The target is a bacterial DUF4258 domain-containing protein, or possibly a single domain of it.

Target sequence: MDYRLTRHAIEGLGERSIPLQLVEMVLADPEQQFEEDGLMVYQSRFEGTQGKTYLLRVFVNTAVSPARVVTVYRTSKLNKYWR

Starting nanobody, numbered sequentially along the chain: QVQLQESGGGLVMTGGSLRLSCAVSGRTFSIYAMAWFRQAPGKEREFVSGMLWSGGSTYSADSVKDRFTISRDKTKNTVYLQMNSLKPEDTAVYYCAAYVLEEVPDDGTYRVTTYWGQGTQVTVSS

A model of the two together, with the target as the first chain:
């Protein structure tokens, strides 16, 4: 999708040490996508270090064009967020 | 503008090592992240390893995470890929990429522009 990143999203990527390439991979071919609180959520599972699995969640405002990535984070709590 | 030039590729035996270099020039102040990709014949280009230009944070694909290490020398504007324990499946053209963030005027958002090098061939023989 054609998109922009908010300053909040950029700052979050740096603070959480999330490579931008992973965000682009999720947006291009998400394992799951659904609406949450007025935003689209795009998410996929990735293996981290030591074979540990985490979920990368990308929150997008698709009500504007180009879409705006608002928040990105990763979590090991797949039971809570995996749909 | 950012220009990238890879070097260090070649022929190596299984189990061997190579160190790739990517010389970066141009407007390096705007670089957010650097990455290595590779493309084997008949396959799509795939992510290998990446890092923030500011340093510290790296990520590597699962297939290489215990064998390949990305690093950089900001004083020389050079990014490296140290490849150890090479296997025949690592045979590919390796590309350096730079992710540049540009603020969009009057919008408060950022556009990502990706710059690519020309590639360097790595061949791992059995």
């Amino acid at each position: 999708m054609d998109y922009r990143l908010t300053r909040h999203a950029i700052e979050g990527l740096g603070e959480r040490s999330i490579p931008l390439q992973l965000v682009e991979m999720v947006l291009a071919d998400p394992e799951q996508q659904f609406e949450e609180d007025g935003l689209m959520v795009y998410q996929s599972r990735f293996e981290g270090t030591q074979g540990k699995t985490y979920l990368l969640r990308v929150f997008v405002n698709t009500a504007v064009s180009p879409a705006r990535v608002v928040t990105v984070y990763r979590t090991s709590k797949l039971n809570k967020y995996w749909r | 503008q950012v220009q990238l030039q890879e070097s260090g590729g070649g022929l190596v035996m299984t189990g061997g090592s190579l160190r790739l270099s990517c010389a970066v020039s141009g407007r390096t102040f705007s670089i957010y992240a650097m990455a290595w990709f590779r493309q084997a014949p008949g396959k799509e280009r795939e992510f290998v390893s990446g890092m923030l230009w500011s340093g510290g944070s790296t990520y590597s694909a699962d297939s290489v995470k215990d064998r390949f290490t990305i690093s950089r020398d900001k004083t020389k504007n050079t990014v490296y890929l140290q490849m150890n324990s090479l296997k025949p499946e690592d045979t590919a053209v390796y590309y350096c990429a730079a992710y540049v963030l540009e603020e969009v005027p009057d919008d408060g958002t950022y556009r990502v522009t990706t710059y690519w090098g020309q590639g360097t061939q790595v061949t791992v023989s059995s």

All structures and outcomes described here were computed from models of the binding interface, and none was measured.

The first trial, I31L/Y99K/T109S, outperformed the starting design in silico and became the incumbent. In CDR3, Y99 had rested against target L20 and Q21, hydrogen bonding to the latter. K99 still reached L20 and formed a salt bridge with target E24, a natural arrangement for a long side chain with a charged tip. S109 stayed against target R4 and R68 but left L5, while CDR1 position 31 had no lasting contact before or after. The salt bridge was a plausible source of the gain, although the changes were not separated.

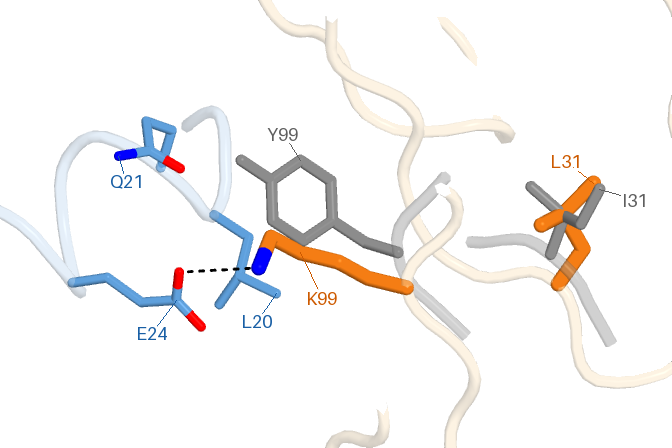
Binder changes Y99K and I31L with target L20, Q21 and E24; in the close-ups, old side chains are gray, new ones orange and target residues blue. Throughout, dashed lines are the polar contacts of just the one model drawn; the text counts only contacts that most of the models share.

Trial 2 made the CDR2 change L52N. Predicted affinity was higher, and the change was carried forward. The leucine had lain against target I18 and P19, whereas the asparagine stayed beside P19 and hydrogen bonded to the backbone of I18 and L20. Pairing an amide with this exposed backbone apparently outweighed the loss of binder Y32's contacts with target I10 and L13, and of a hydrogen bond from binder S57 to target S17.

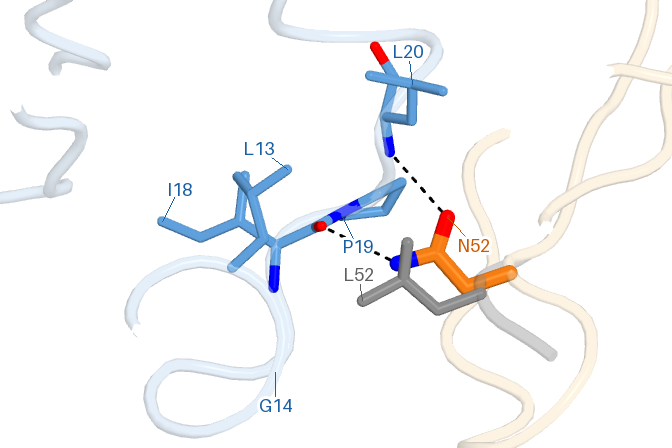
L52N beside target L13, G14, I18, P19 and L20.

E103T, in trial 3, was predicted to be harmless but no help, so the incumbent stood. This CDR3 glutamate had formed a salt bridge with target R7 in the starting design but now only grazed it, and threonine made no lasting contact. There was probably little to lose.

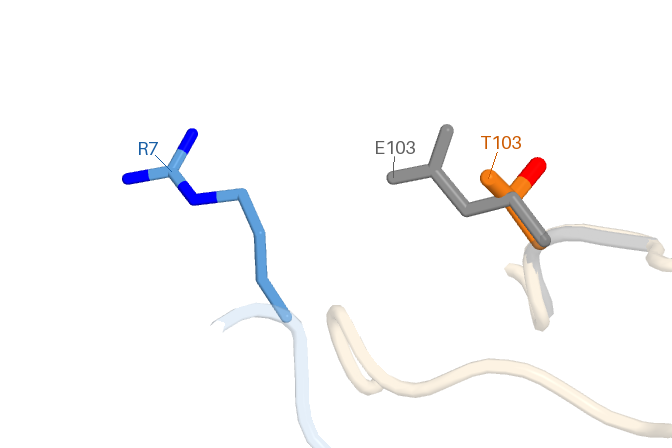
E103T and target R7.

In trial 4, Y32K underperformed in silico by a wide margin. The CDR1 tyrosine had sat against target L20, which lysine scarcely reached. The whole binder shifted, with framework F47 leaving target Q21 and M25, and N52 losing its bond to the target's I18 backbone. A flexible, charged side chain seemed a poor substitute for a ring on this hydrophobic spot.

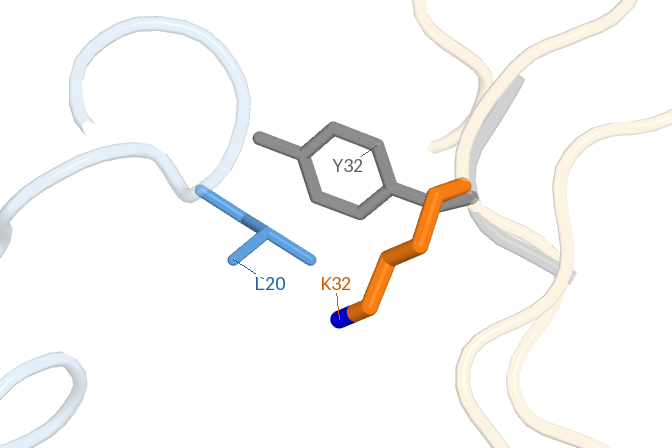
Y32K near target L20, with the old binder superimposed on the new pose.

Trial 5 combined K99Y/S109D/Y110F in CDR3 and was expected to be a weaker binder than the incumbent. Y99 touched target L20, Q21 and E24 but could not replace the salt bridge. D109 gained a salt bridge to target R68, and F110 preserved the tyrosine's contacts with target L5, R7 and I10. Suspicion therefore fell on positions 99 and 109, though this trial could not distinguish them.

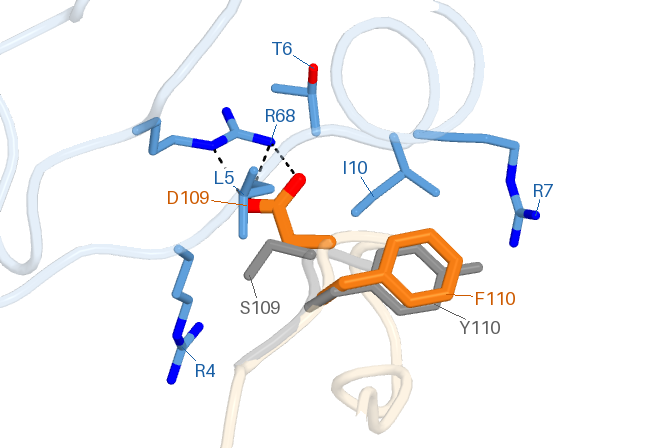
Y110F and S109D with target R4, L5, T6, R7, I10 and R68.

T58M/Y59E/L101W, the sixth trial, was predicted to be very harmful, and no reliable binding pose emerged. In the incumbent, CDR2's T58 had only brushed target P19, but Y59 had covered P19, L22 and M25, and CDR3's L101 had met target I10. Placing a charge on that nonpolar patch or crowding I10 with tryptophan could each have been responsible.

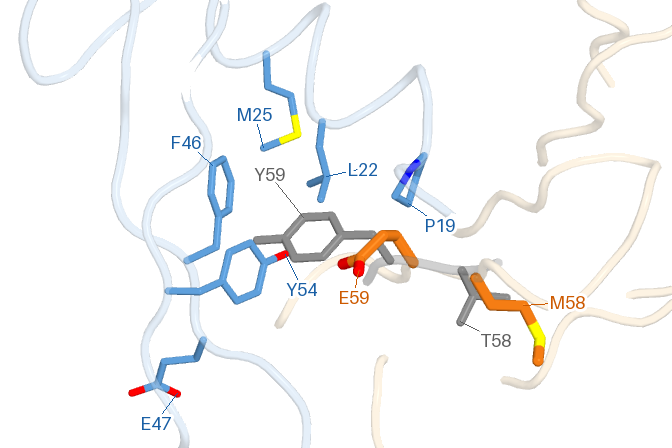
Y59E and T58M with target P19, L22, M25, F46, E47 and Y54.

Trial 7 introduced Y32I/L101W/V112L, and predicted affinity was far lower, again without a dependable pose. Binder Y32 and V112 had both leaned on target L20, with L101 against I10. All the replacements were hydrophobic, which suggested that shape mattered as well as greasiness. L101W was shared with the previous trial but was never tested alone.

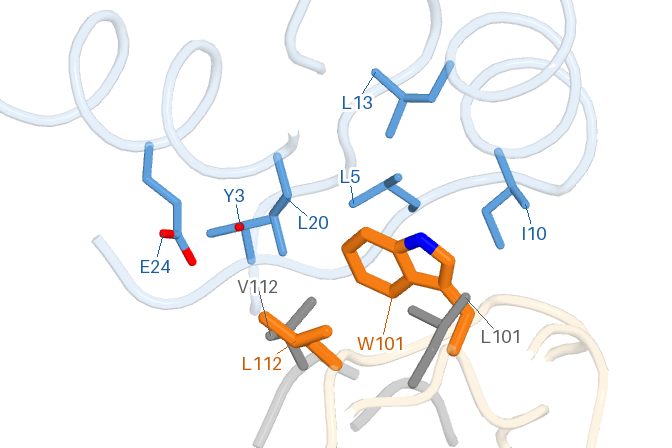
L101W and V112L with target Y3, L5, I10, L13, L20 and E24.

With Y59F in trial 8, predicted affinity was essentially unchanged, and the incumbent was retained. Phenylalanine covered target P19, L22 and M25 as tyrosine had, and also reached F46. The ring appeared to do the work on this nonpolar surface, with little need for the hydroxyl.

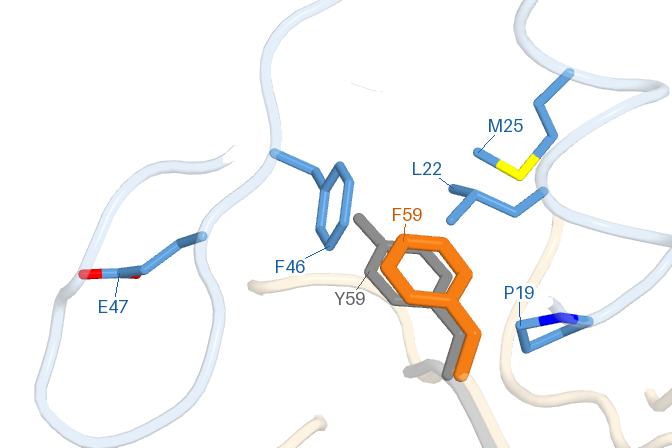
Y59F with target P19, L22, M25, F46 and E47.

Trial 9, K99Y/V104D/S109G, strongly underperformed the incumbent in silico. Restoring tyrosine at 99 again removed the salt bridge to target E24, and G109 kept only a faint touch on target R4 and R68, where serine had been seated. D104 added a salt bridge to R4, which valine had simply rested against, but this did not rescue the combination. Glycine may also have loosened CDR3.

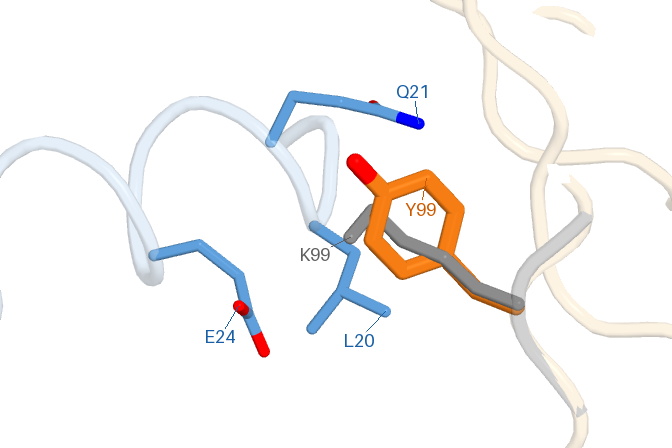
K99Y with target L20, Q21 and E24.

The tenth trial, S30N/N52L, was predicted to be harmful. CDR1 position 30 stayed clear of the target in both forms. L52 remained against target P19 but gave up the hydrogen bonds to the I18 and L20 backbone, while binder S57 traded its packing on target S17 and P19 for a bond to the S17 backbone. As this reversed trial 2, the loss of the asparagine was the likely cause.

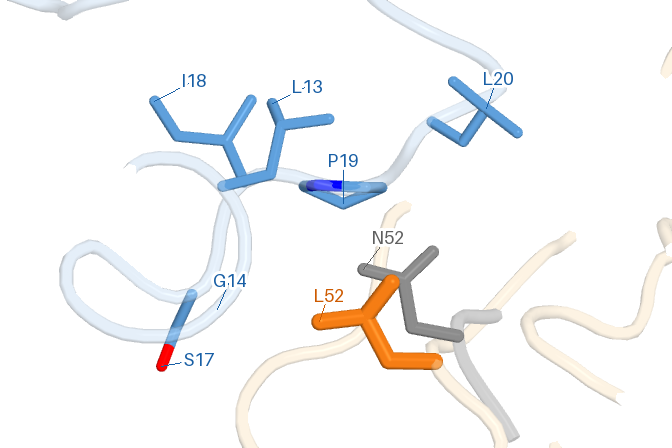
N52L with target L13, G14, S17, I18, P19 and L20.

Trial 11 made T58N/L101G/D107M, giving what was expected to be a much weaker binder, with no credible pose. T58 had been marginal, but glycine removed the side chain that met target I10, and methionine could not reproduce CDR3 D107's salt bridge to target R68. Either loss might have unseated the loop.

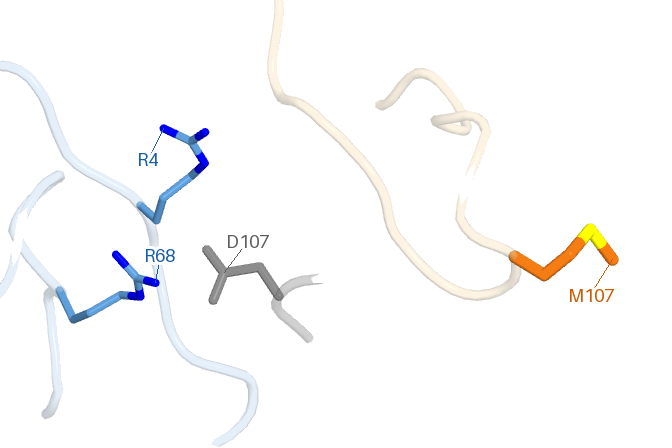
D107M with target R4 and R68, the variant superimposed on the earlier design's pose.

A33S/N52L/G108D, in trial 12, outperformed the incumbent in silico and replaced it. In CDR1, A33 had made no lasting contact, whereas S33 sat against target P19 and hydrogen bonded to the L20 backbone and to Q21. Binder Y32 also gained a bond to the target's I18 backbone. L52 lay along target S17, I18 and P19, and CDR3's D108 merely grazed target T6. CDR1 thus appeared to take over the backbone bonding that N52 had supplied, which could explain why leucine was now acceptable. No variant isolated A33S, however.

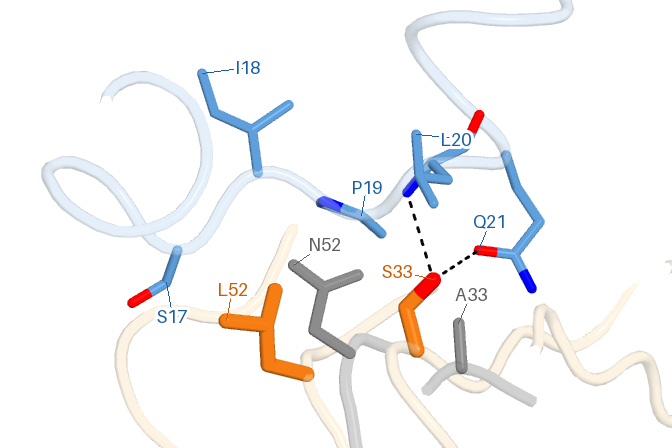
N52L and A33S with target S17, I18, P19, L20 and Q21.

Trial 13 tested L101N alone. Predicted affinity was far lower than the new incumbent's, and the binder could not be placed with confidence. L101 had by then been touching both target I10 and L20, and a polar amide of similar size presumably could not fill that hydrophobic role. Every variant that replaced this leucine, whether with tryptophan, glycine or asparagine, lacked a reliable pose.

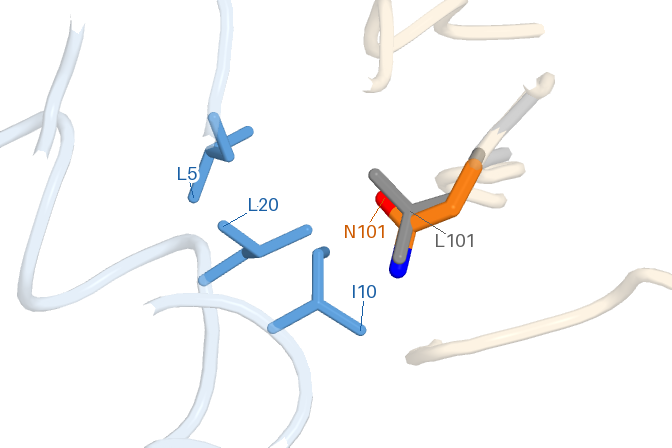
L101N with target L5, I10 and L20.

S33E performed on a par with the incumbent in silico in trial 14 and was not adopted. Like serine, glutamate lay against target P19 and hydrogen bonded along the L20–Q21 segment, while neighboring contacts were reshuffled. The position seemed to accept polar side chains of quite different lengths, provided those bonds were made.

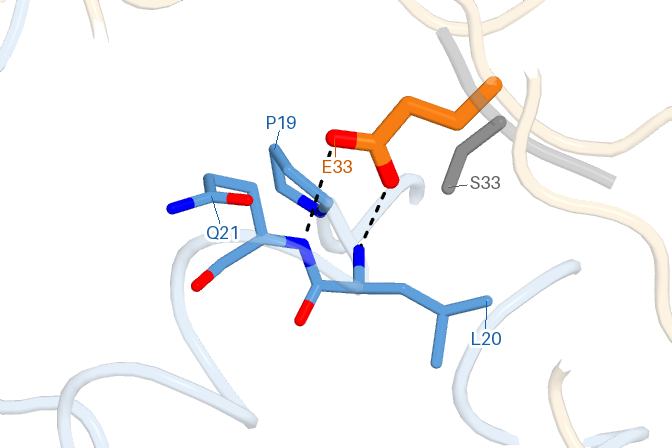
S33E with target P19, L20 and Q21.

Trial 15 isolated S109D, which was predicted to be harmful. Aspartate kept serine's contact with target R4 and added a salt bridge to R68, and binder D108 gained one to target R7. However, binder D107 lost its own bridge to R68. Adjacent aspartates at 107, 108 and 109 may have repelled each other and competed for partners, so even this arginine-rich surface did not reward the extra charge.

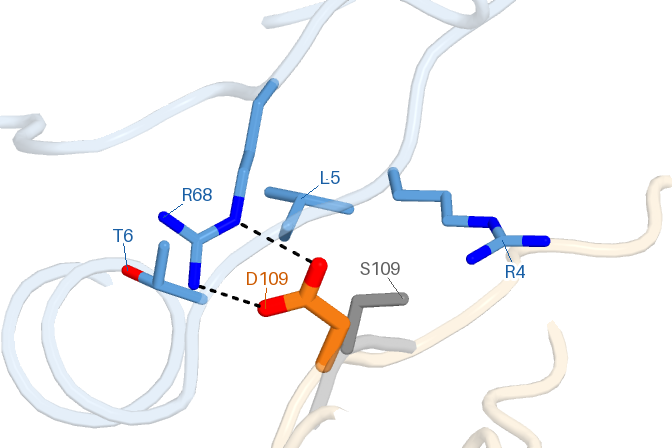
S109D with target R4, L5, T6 and R68.

For Y110F in trial 16, predicted affinity held level, and the incumbent kept its tyrosine. Both rings lay against target R7 and I10, and both residues paired their backbone with that of L5 in the target's strand. The hydroxyl appeared dispensable, making this change an unlikely cause of the setback in trial 5.

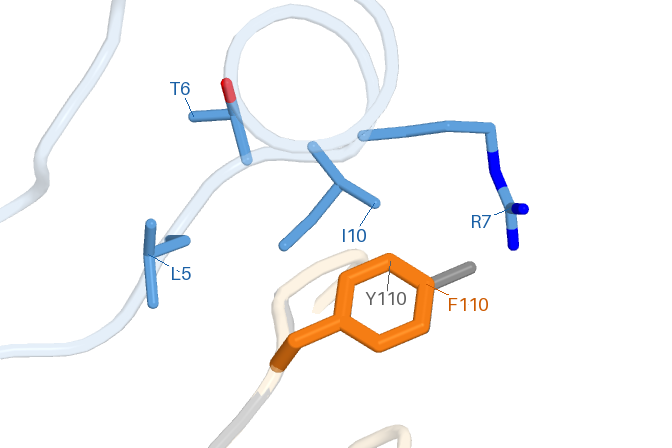
Y110F with target L5, T6, R7 and I10.

Trial 17, Y32H/T114S, was predicted to be helpful and supplied the next incumbent. H32 kept the contact with target L20 but lost tyrosine's contact with P19 and its bond to the I18 backbone. CDR3 position 114 only skimmed target E24 either way. Nearby, binder S33 settled against L20 while losing a bond to Q21, K99 moved against E24, and S57 bonded to target S17. A smaller ring may have let its neighbors seat better, but the contacts did not clearly explain the gain or assign it to either change.

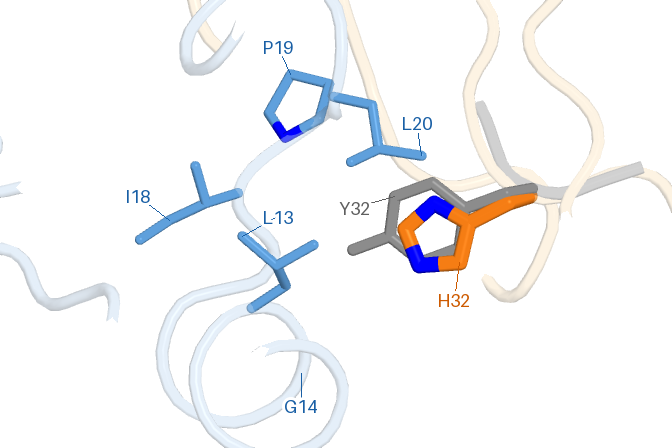
Y32H with target L13, G14, I18, P19 and L20.

Y110T, the eighteenth trial, was expected to be a far weaker binder. Threonine retained the backbone pairing with target L5 and the contact with I10, but lost the packing and hydrogen bond that tyrosine made with R7 in this incumbent. Binder E103 also lost its salt bridge to R7, and L101 came away from target L20. Since phenylalanine had been tolerated, the aromatic ring probably supported R7 and organized the surrounding loop.

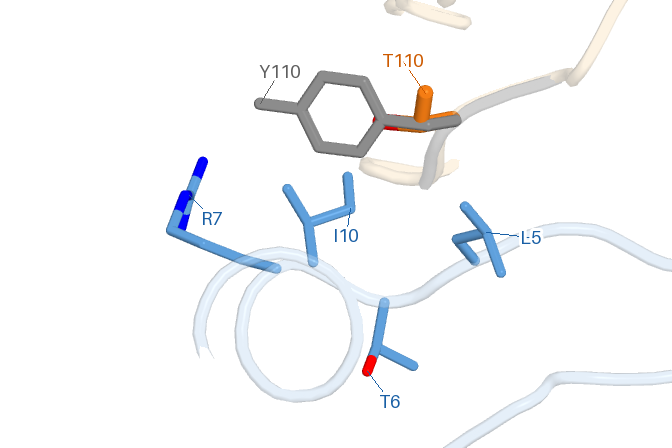
Y110T with target L5, T6, R7 and I10.

Trial 19 brought L52Y/D107L/S114I, which underperformed badly in silico and yielded no trustworthy pose. L52 had rested on target S17, D107 had formed salt bridges with target R4 and R68, and S114 had hardly reached target E24. Losing the acid at 107 was a plausible cause, as in trial 11, but a bulky tyrosine at 52 could also have interfered.

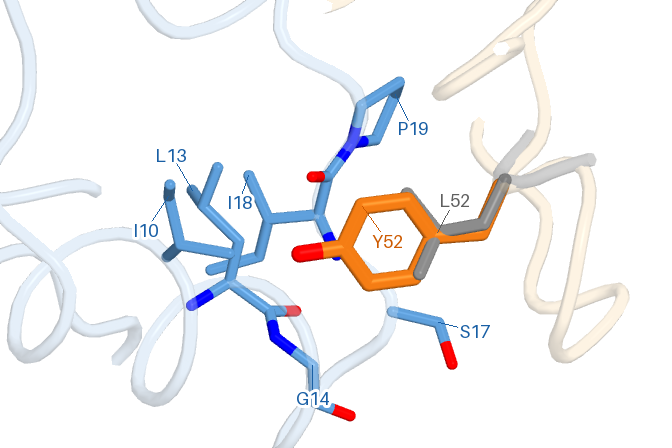
L52Y with target I10, L13, G14, S17, I18 and P19, the variant superimposed on the earlier design's pose.

The best design overall was the incumbent from trial 17, which carried I31L/Y32H/A33S/Y99K/G108D/T109S/T114S, with position 52 back at its original leucine. Its modelled interface was confident, and its predicted affinity was far higher than that of the starting design.

Final sequence: QVQLQESGGGLVMTGGSLRLSCAVSGRTFSLHSMAWFRQAPGKEREFVSGMLWSGGSTYSADSVKDRFTISRDKTKNTVYLQMNSLKPEDTAVYYCAAKVLEEVPDDDSYRVTSYWGQGTQVTVSS

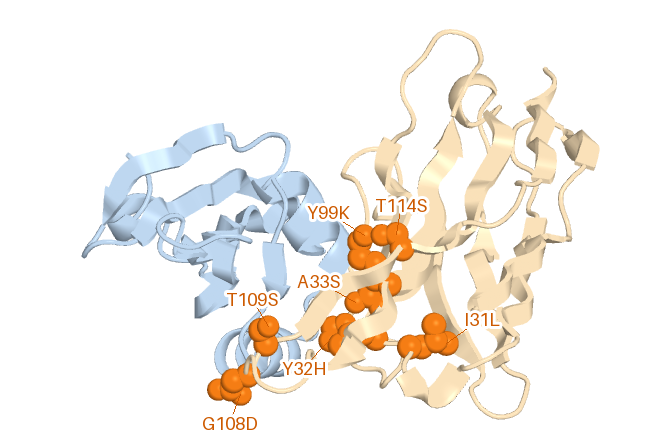
The whole final complex, with the target pale blue, the binder pale orange and side chains that differ from the start as orange spheres.

The predictions favored a binder whose CDR3 covered the target's hydrophobic I10 and L20 and paired with the strand at L5. The clearest requirements were leucine at binder position 101 and an aromatic ring, tyrosine or phenylalanine, at 110. Around this core they favored lysine at 99 facing target E24 and aspartate at 107 facing R4 and R68, although both preferences rested on combined changes. Serine suited 109 better than aspartate.

Along the target's I18–Q21 segment, the models favored a hydrogen-bonding partner for the backbone, either asparagine at binder position 52 or, alongside L52, serine or glutamate at 33. They also favored rings at 32, where histidine or tyrosine met target L20, and at 59, where tyrosine or phenylalanine covered target P19 and L22. The changes they disfavored were lysine at 32, replacing L101, removing the ring at 110, and crowding another acid beside D107, even when it made a new salt bridge.